# Tuning a nanobody against the chaperone Skp

A phenylalanine sits on a helix of Skp, an outer membrane chaperone from Flavobacteriaceae, in a hydrophobic patch bordered by charged and polar side chains. This patch is the nanobody's docking site. All structures and binding outcomes described here come from computation, not experiment.

Target sequence: MKKLILGLIVLLSLSGCQNQQKIAFVDNKKVVNDYHKKKNFETKFQVKIDNFNKKADSLQQAIQMEAQLWQSRAAQMDKTKAEQEYQALVQKKQMQDYQLGNEEKALQSEGQKQVDSLIKEVKTFVKDYGKKNGYTFILGANDAGSVMYGAEANDITDVVLAELNKGASPKKEEATTKD

Starting nanobody: EVQLVESGGGLVQPGGSLRLSCAASGRKYSLNPMAWYRQAPGKGRELVAGITGFGSTAYADSVKGRFTISRDNAKNTLYLQMNSLRPEDTAVYYCAALNRISLDLEVLKAKNFNYWGQGTLVTVSS

Structure prediction before any mutation:
């Protein structure tokens, strides 16, 4: 009698668990923005951006100086030669602007592709986290109002972010061990 | 050349909401910093919100928690969602874009912006 009642209580407890949906939500923006791998990429990519901006500034300063020198000399030159030198400066500036424009587009494309890849990694991680932890749904909250309300207990943003960042910790030791 | 066209301004009651849009023509601007500025009558132009590459944002203290800046890179469009509007938010709102790529929020200063829209009026009044 006692053993049958105890066994029934255990079976009822297990049946209760099987019927409940496990639902959570994540702040999509926070998980992506606080992902250490994204932050590390941004730090390295900013150096590449800074180098491009310095190159662009140096080339623009150089062409401006060439134009000033031409202007100071033009009145003392043969009129035809002065015009030819001016047109050469115009062509040089056009070529530099075209090349700098292409390099800027390449940086924008590289940066966007890398960030898109990191966003896909986050989405894959959240999907796998949900499967591993028995979630029926993990909803993405966004600025469009996909989640109007969620109880704090169902907000797993910080927990998911902590797990995501275990594999993306700052690589302070990497520089000393990979020589 | 970059052109910026704002829309979505209008008259709204205190506590209401508006969403401003800024359509950028031409190239993709995912790494070019963009911002919303406003100028109230008799005041200087002030930063409301700015965004740099990959979603980094900054807000004026007076709008934190009420306004949200966002950017749709596929549409080349900058947005400002304005909630819980107050009479003090009455101003002409300007979209601005930097001629230089950067991820650094420190570049969000009025003197650095090369491109400006014509502005859209927001009036918050009973």
């Amino acid at each position: 009698m006692k053993k049958l009642i105890l066994g029934l209580i255990v079976l009822l407890s297990l049946s209760g668990c099987q019927n409940q949906q496990k639902i959570a939500f994540v702040d999509n923006k926070k998980v992506v923005n606080d992902y250490h791998k994204k932050k590390n990429f941004e730090t390295k990519f900013q150096v590449k951006i800074d180098n491009f901006n310095k190159k662009a500034d140096s080339l623009q300063q150089a062409i401006q100086m060439e134009a000033q020198l031409w202007q100071s000399r033009a009145a003392q030159m043969d009129k035809t030669k002065a015009e030819q030198e001016y047109q050469a400066l115009v062509q040089k500036k056009q070529m530099q602007d075209y090349q700098l424009g292409n390099e800027e587009k390449a940086l924008q494309s590289e940066g966007q592709k890398q960030v898109d890849s990191l966003i896909k990694e986050v989405k894959t991680f959240v999907k796998d986290y949900g499967k591993k932890n028995g979630y029926t749904f993990i909803l993405g909250a966004n600025d469009a109002g996909s989640v109007m309300y969620g109880a704090e207990a169902n907000d797993i943003t910080d927990v998911v972010l902590a797990e995501l960042n275990k594999g993306a910790s700052p690589k302070k030791e990497e520089a000393t061990t990979k020589d | 050349e970059v052109q910026l066209v704002e829309s979505g301004g209008g008259l709204v009651q205190p506590g209401g909401s508006l969403r401003l849009s800024c359509a950028a023509s031409g190239r993709k601007y995912s790494l070019n910093p963009m911002a919303w500025y406003r100028q109230a009558p008799g005041k200087g132009r002030e930063l409301v919100a700015g965004i740099t590459g990959f979603g980094s944002t900054a807000y004026a203290d007076s709008v934190k928690g009420r306004f949200t800046i966002s950017r749709d890179n596929a549409k080349n469009t900058l947005y400002l969602q304005m909630n819980s509007l107050r009479p003090e938010d009455t101003a002409v709102y300007y979209c601005a874009a930097l001629n230089r790529i950067s991820l650094d929020l420190e570049v969000l200063k009025a003197k650095n912006f090369n491109y400006w829209g014509q502005g859209t009026l927001v009036t918050v009044s009973s």

Numbering runs sequentially along each chain rather than by an antibody scheme. Initially, the nanobody's Phe54 in CDR2 covers that phenylalanine, Skp's Phe45. In CDR3, Ile101 and Leu103 rest against Skp's Ile49, while CDR1 meets Skp's Gln108. Each candidate is compared with the parent sequence, the best design up to that point.

1. What does L31H+R100G do? It is predicted to diminish binding sharply. In the parent sequence, Leu31 leans on Skp's Gln108, while Arg100 lies against Skp's Asn53 and forms a salt bridge with its Asp57. The candidate has no reliable docked structure, so its contacts are unknown and neither mutation can be singled out.

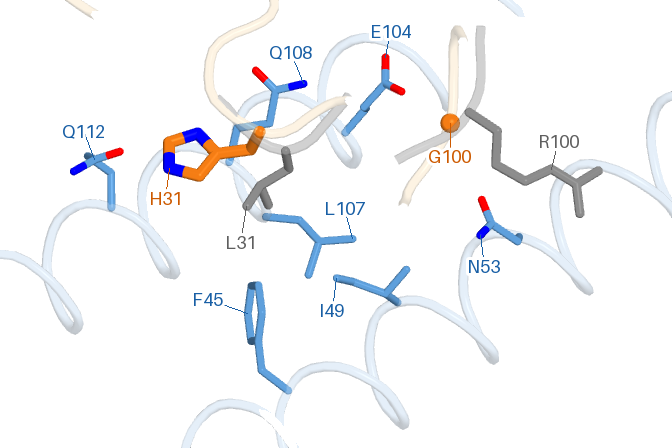
L31H+R100G overlaid on the parent's pose near Skp's Asn53 and Gln108, with old side chains gray, new ones orange and target residues blue. These views use one predicted model apiece and draw its polar contacts as dashes; some don't hold up in repeat predictions, and the text doesn't count them.

2. How does Y29Q+L31Y fare in CDR1? It comes out far behind in the prediction. The nanobody's Tyr29 grazes Skp's Gln108 and Leu31 packs against it, but their replacements cannot be placed with confidence. Position 31 may dislike aromatic rings, although neither this candidate nor the previous one changes it alone.

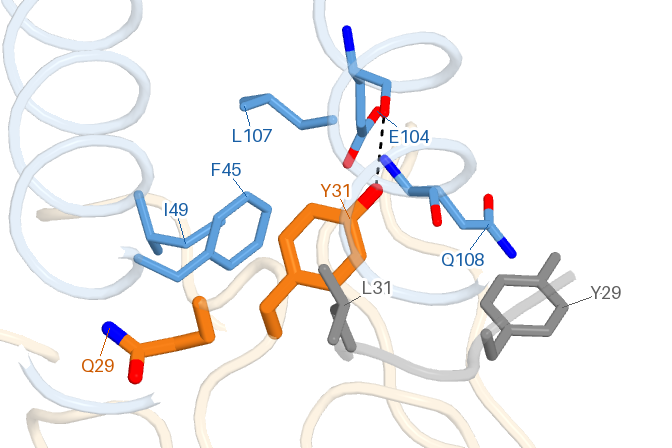
Y29Q+L31Y near Skp's Glu104, Leu107 and Gln108.

3. What about F54L+I101L? The pair is predicted to boost binding and becomes the parent sequence. The nanobody's Leu54 keeps the old ring's partners, including Skp's Phe41, Phe45 and Val115. Leu101 retains Skp's Ile49 and Phe52 but releases its Leu107 and Gln108, while the nanobody's Leu31 picks up that leucine. The hydrophobic side chains may simply fit together better.

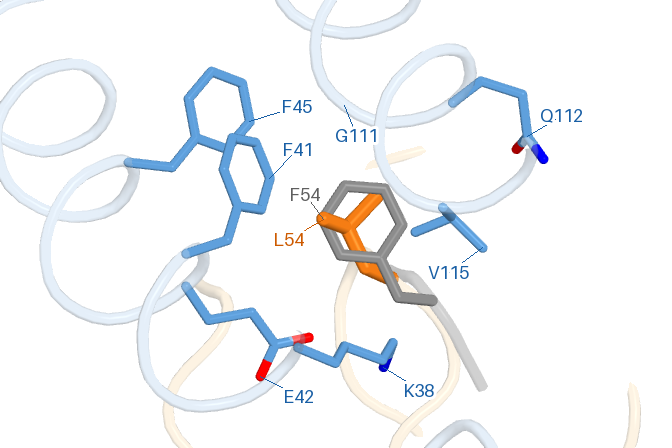
F54L among Skp's Phe41, Phe45 and Val115.

4. Does K28I change anything? It outperforms in silico and is carried forward. The nanobody's Lys28 only brushes Skp's Glu104, and Ile28 has no lasting contact, so the benefit looks indirect. The pose shifts: Arg27 gains a salt bridge to Skp's Asp97, despite nearing its positive Lys93, and Tyr29 settles on Skp's Gly101. CDR2 gives up some contacts in exchange.

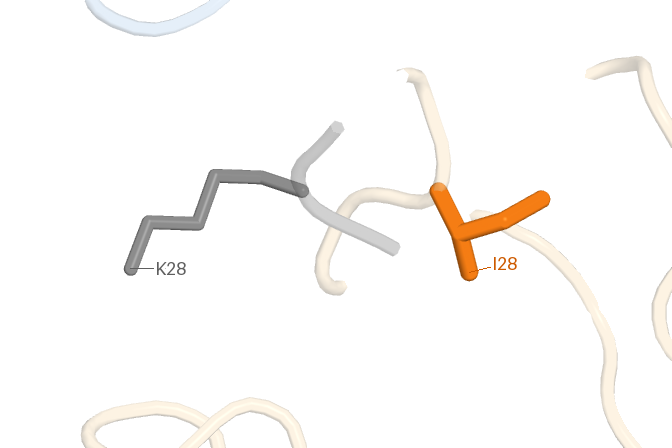
K28I, with the previous nanobody overlaid on the new pose and no target residue close enough to draw.

5. Where does S56Y+R100I land? Far behind in the prediction. The nanobody's Tyr56 hydrogen-bonds to Skp's Glu42, which serine hardly reaches. Ile100, however, loses the salt bridge to Skp's Asp57 and most of the packing on its Asn53. Losing arginine is a plausible cause, but the bulky tyrosine could also contribute.

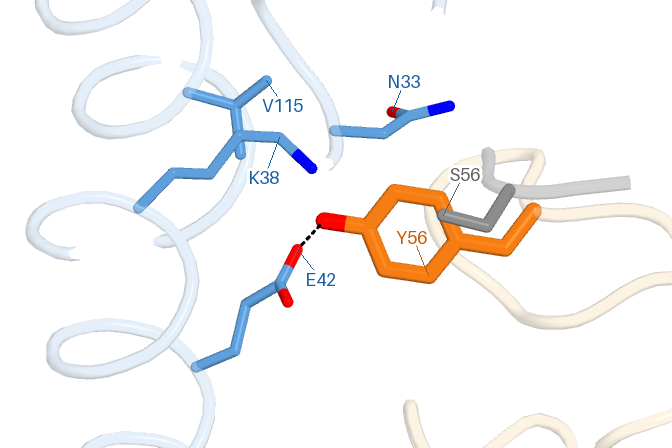
S56Y beside Skp's Asn33, Lys38 and Glu42.

6. What happens with S102W+L103H in CDR3? The candidate underperforms badly in silico. Its Trp102 stays as peripheral as the serine it replaces. His103 makes hydrogen bonds with Skp's Glu42 backbone and Gln46, but abandons leucine's packing on Skp's Phe45 and Ile49. Polar contacts seem a poor substitute for covering this hydrophobic surface.

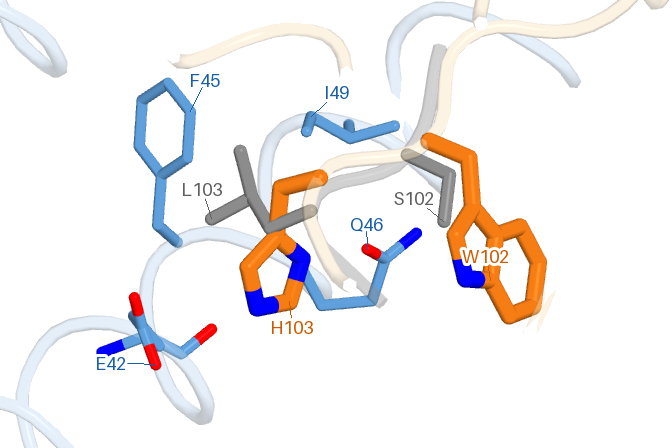
S102W+L103H next to Skp's Glu42, Phe45, Gln46 and Ile49.

7. How does L101Y compare? Predicted binding is greatly diminished. Like leucine, the nanobody's Tyr101 touches Skp's Phe52 and Glu104 and keeps a backbone hydrogen bond with its Asn53. Elsewhere, Tyr29 leaves Skp's Gly101 and Ser30 gains a bond to Skp's Glu104. These small changes hardly explain the drop, though the ring may be too large.

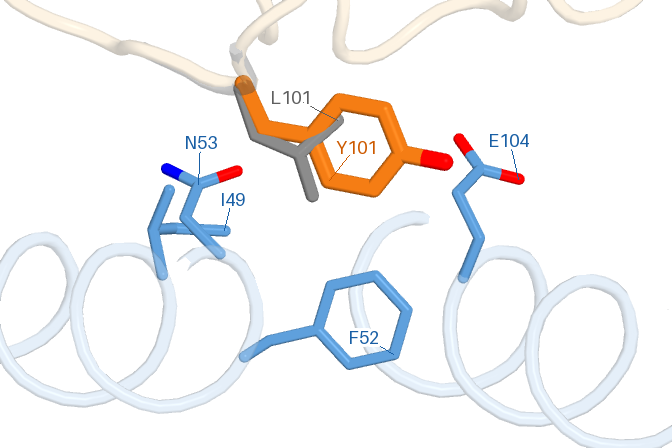
L101Y near Skp's Ile49, Phe52, Asn53 and Glu104.

8. And the combination L101Y+D104N? It also comes out far behind in the prediction. The nanobody's Tyr101 again keeps leucine's contacts, and its Asn104 skims Skp's Gln46 just as aspartate does. Removing that charge does not make up for the tyrosine, which is costly even alone.

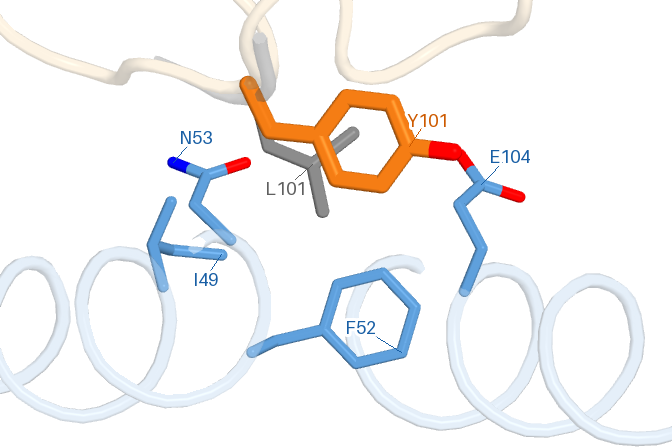
L101Y, from the paired mutations, with Skp's Phe52, Asn53 and Glu104.

9. What is the effect of R27K+S30R? It underperforms by a wide margin in silico. The nanobody's Lys27 lacks arginine's salt bridge to Skp's Asp97. As the pose shifts, its residue 30 moves from Skp's Glu104 and Gln108 to Gln112, and its Tyr29 and Leu31 also lose contacts with that glutamate. CDR1 appears to slip out of register.

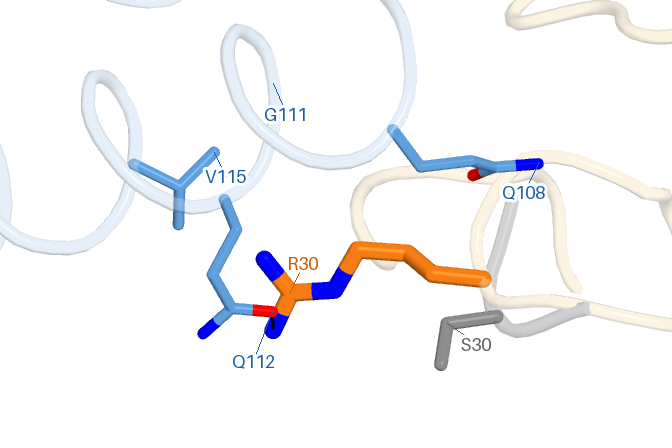
S30R near Skp's Gln108 and Gln112, with the previous nanobody overlaid on the new pose.

10. Does S30A matter? Predicted binding is essentially unchanged, so the parent sequence stays. The nanobody's Ala30 preserves both the backbone hydrogen bond with Skp's Glu104 and the packing on its Gln108, suggesting that the serine hydroxyl is dispensable here.

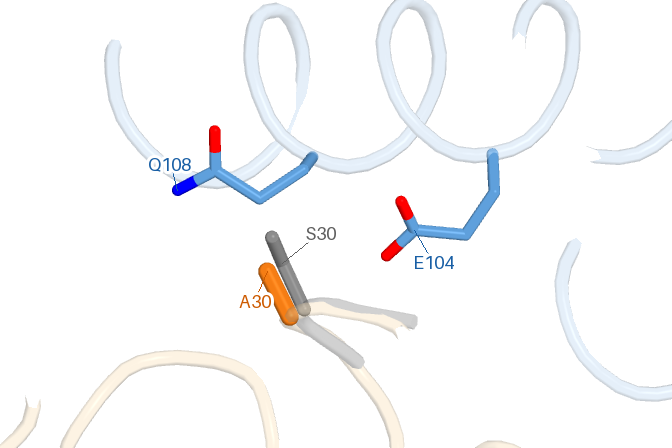
S30A beside Skp's Glu104 and Gln108.

11. What comes of Y29S+T52V? It roughly ties in silico and is not kept. The nanobody's Ser29 trades tyrosine's contact with Skp's Gly101 for a hydrogen bond to its Glu104, while position 52 remains uninvolved. Ser30 swaps its backbone bond with that glutamate for a bond to Skp's Gln108. The nanobody's Arg27 salt bridge disappears too, so it seems replaceable.

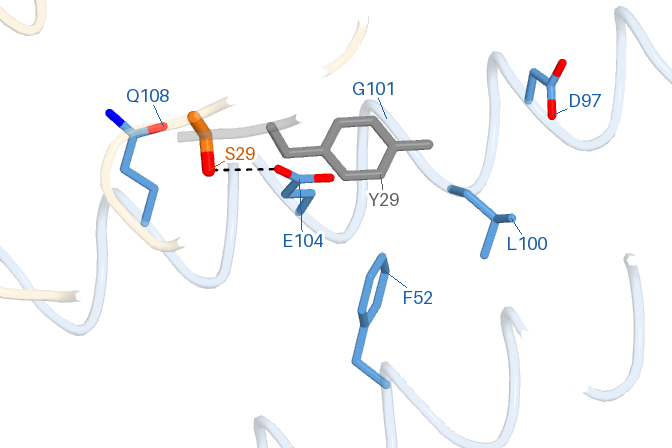
Y29S near Skp's Asp97, Gly101 and Glu104.

12. How does S56N+D104F do? It comes out ahead in the prediction and becomes the parent sequence. Both original nanobody residues make only glancing contact. Now Asn56 hydrogen-bonds to Skp's Lys38 and Glu42, and Phe104 lies against Skp's Gln46. Either mutation, or both, may help by engaging the rim of the site.

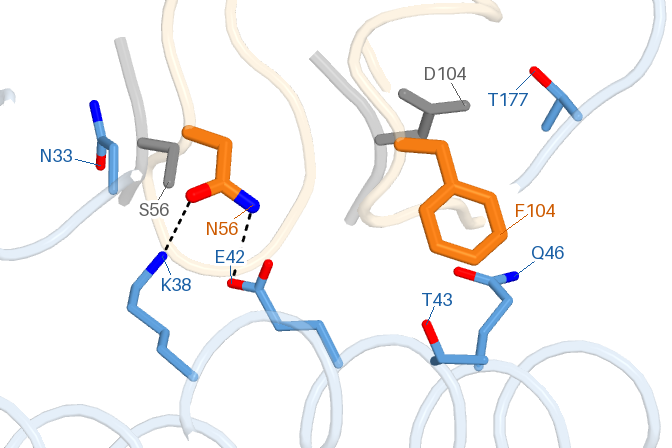
S56N+D104F with Skp's Lys38, Glu42 and Gln46.

13. What does L54W+S102R bring? It is predicted to diminish binding substantially. The nanobody's Trp54 still covers Skp's Phe45 and adds contacts with its Phe41, Glu42 and Gln108. Arg102 forms a salt bridge to Skp's Asp50 that serine cannot. Yet Leu31 loses packing on Skp's Glu104 and Leu107, and Thr57 loses its bond to Skp's Lys29. The added bulk may disturb the fit elsewhere.

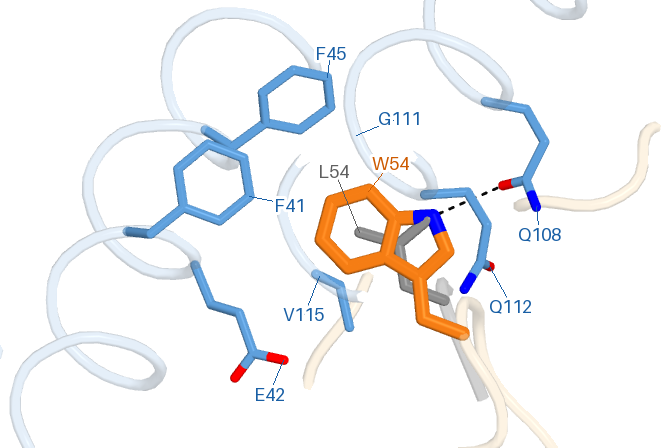
L54W among Skp's Phe41, Phe45, Gln108 and Val115.

14. Where does Y29N+S30T stand? It underperforms in silico. The nanobody's Asn29 makes only faint contacts, whereas tyrosine rests on Skp's Gly101 and Glu104. Thr30 bonds to Skp's Gln108 instead of that glutamate, and the nanobody's Leu31 lets go of the glutamate too. This broad retreat probably explains the result.

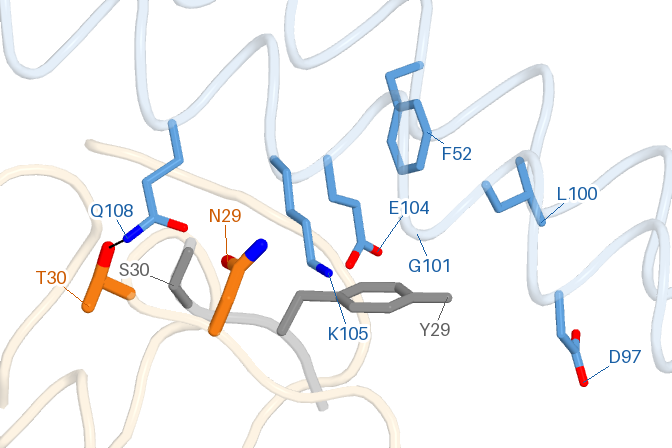
Y29N+S30T near Skp's Gly101, Glu104, Lys105 and Gln108.

15. What about S30R by itself? It falls far behind in the prediction. The nanobody's Arg30 reaches Skp's Phe52 and forms a salt bridge with its Glu104, but loses serine's hydrogen bonds to that glutamate, including the backbone one. Since alanine is tolerated, the position probably needs something small.

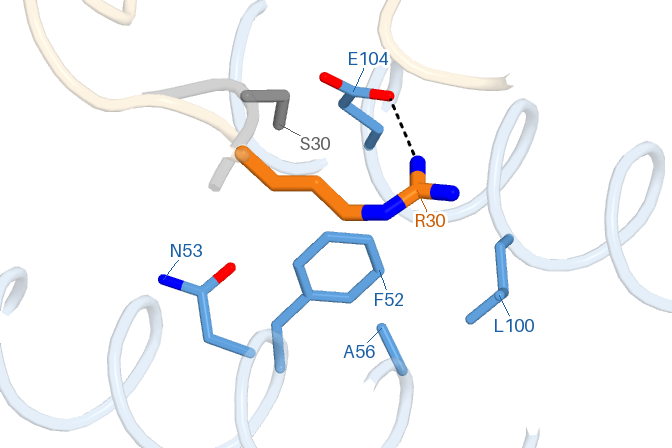
S30R near Skp's Phe52 and Glu104, with the previous nanobody overlaid on the new pose.

The best design carries K28I+F54L+S56N+I101L+D104F. It comes out far ahead of the start in the prediction, with a confidently modelled interface.

Final nanobody: EVQLVESGGGLVQPGGSLRLSCAASGRIYSLNPMAWYRQAPGKGRELVAGITGLGNTAYADSVKGRFTISRDNAKNTLYLQMNSLRPEDTAVYYCAALNRLSLFLEVLKAKNFNYWGQGTLVTVSS

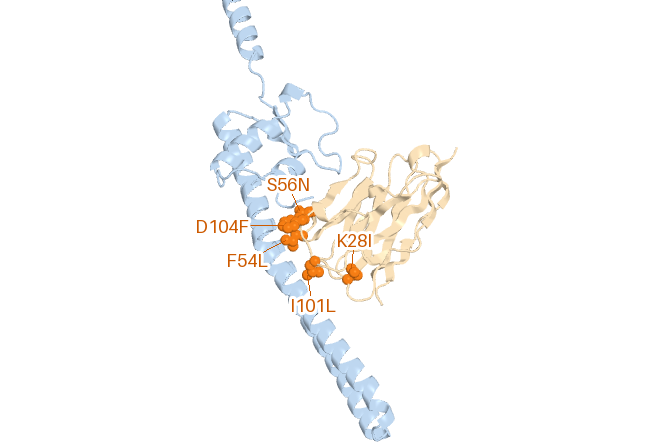
The final complex, with Skp pale blue, the nanobody pale orange and side chains that differ from the start as orange spheres.

Against Skp, the predictions favor a core of leucines at nanobody positions 31, 54, 101 and 103, covering the target's Phe45, Ile49, Phe52, Leu107 and Val115. They also favor a CDR1 held against Skp's Glu104, with serine or alanine at nanobody position 30 and isoleucine over lysine at 28. Around the rim, the preferred design places Asn56 by Skp's Lys38 and Glu42, Phe104 on Skp's Gln46, and Arg100 on Skp's Asn53.

The clearest things to avoid in the nanobody are tyrosine at 101 and arginine at 30, each costly alone. Candidates that replace Arg100 or put rings at the other core positions also fare poorly, though always alongside another mutation. On this surface, preserving the modelled fit of the leucines and CDR1 appears to count for more than adding a salt bridge or a larger side chain.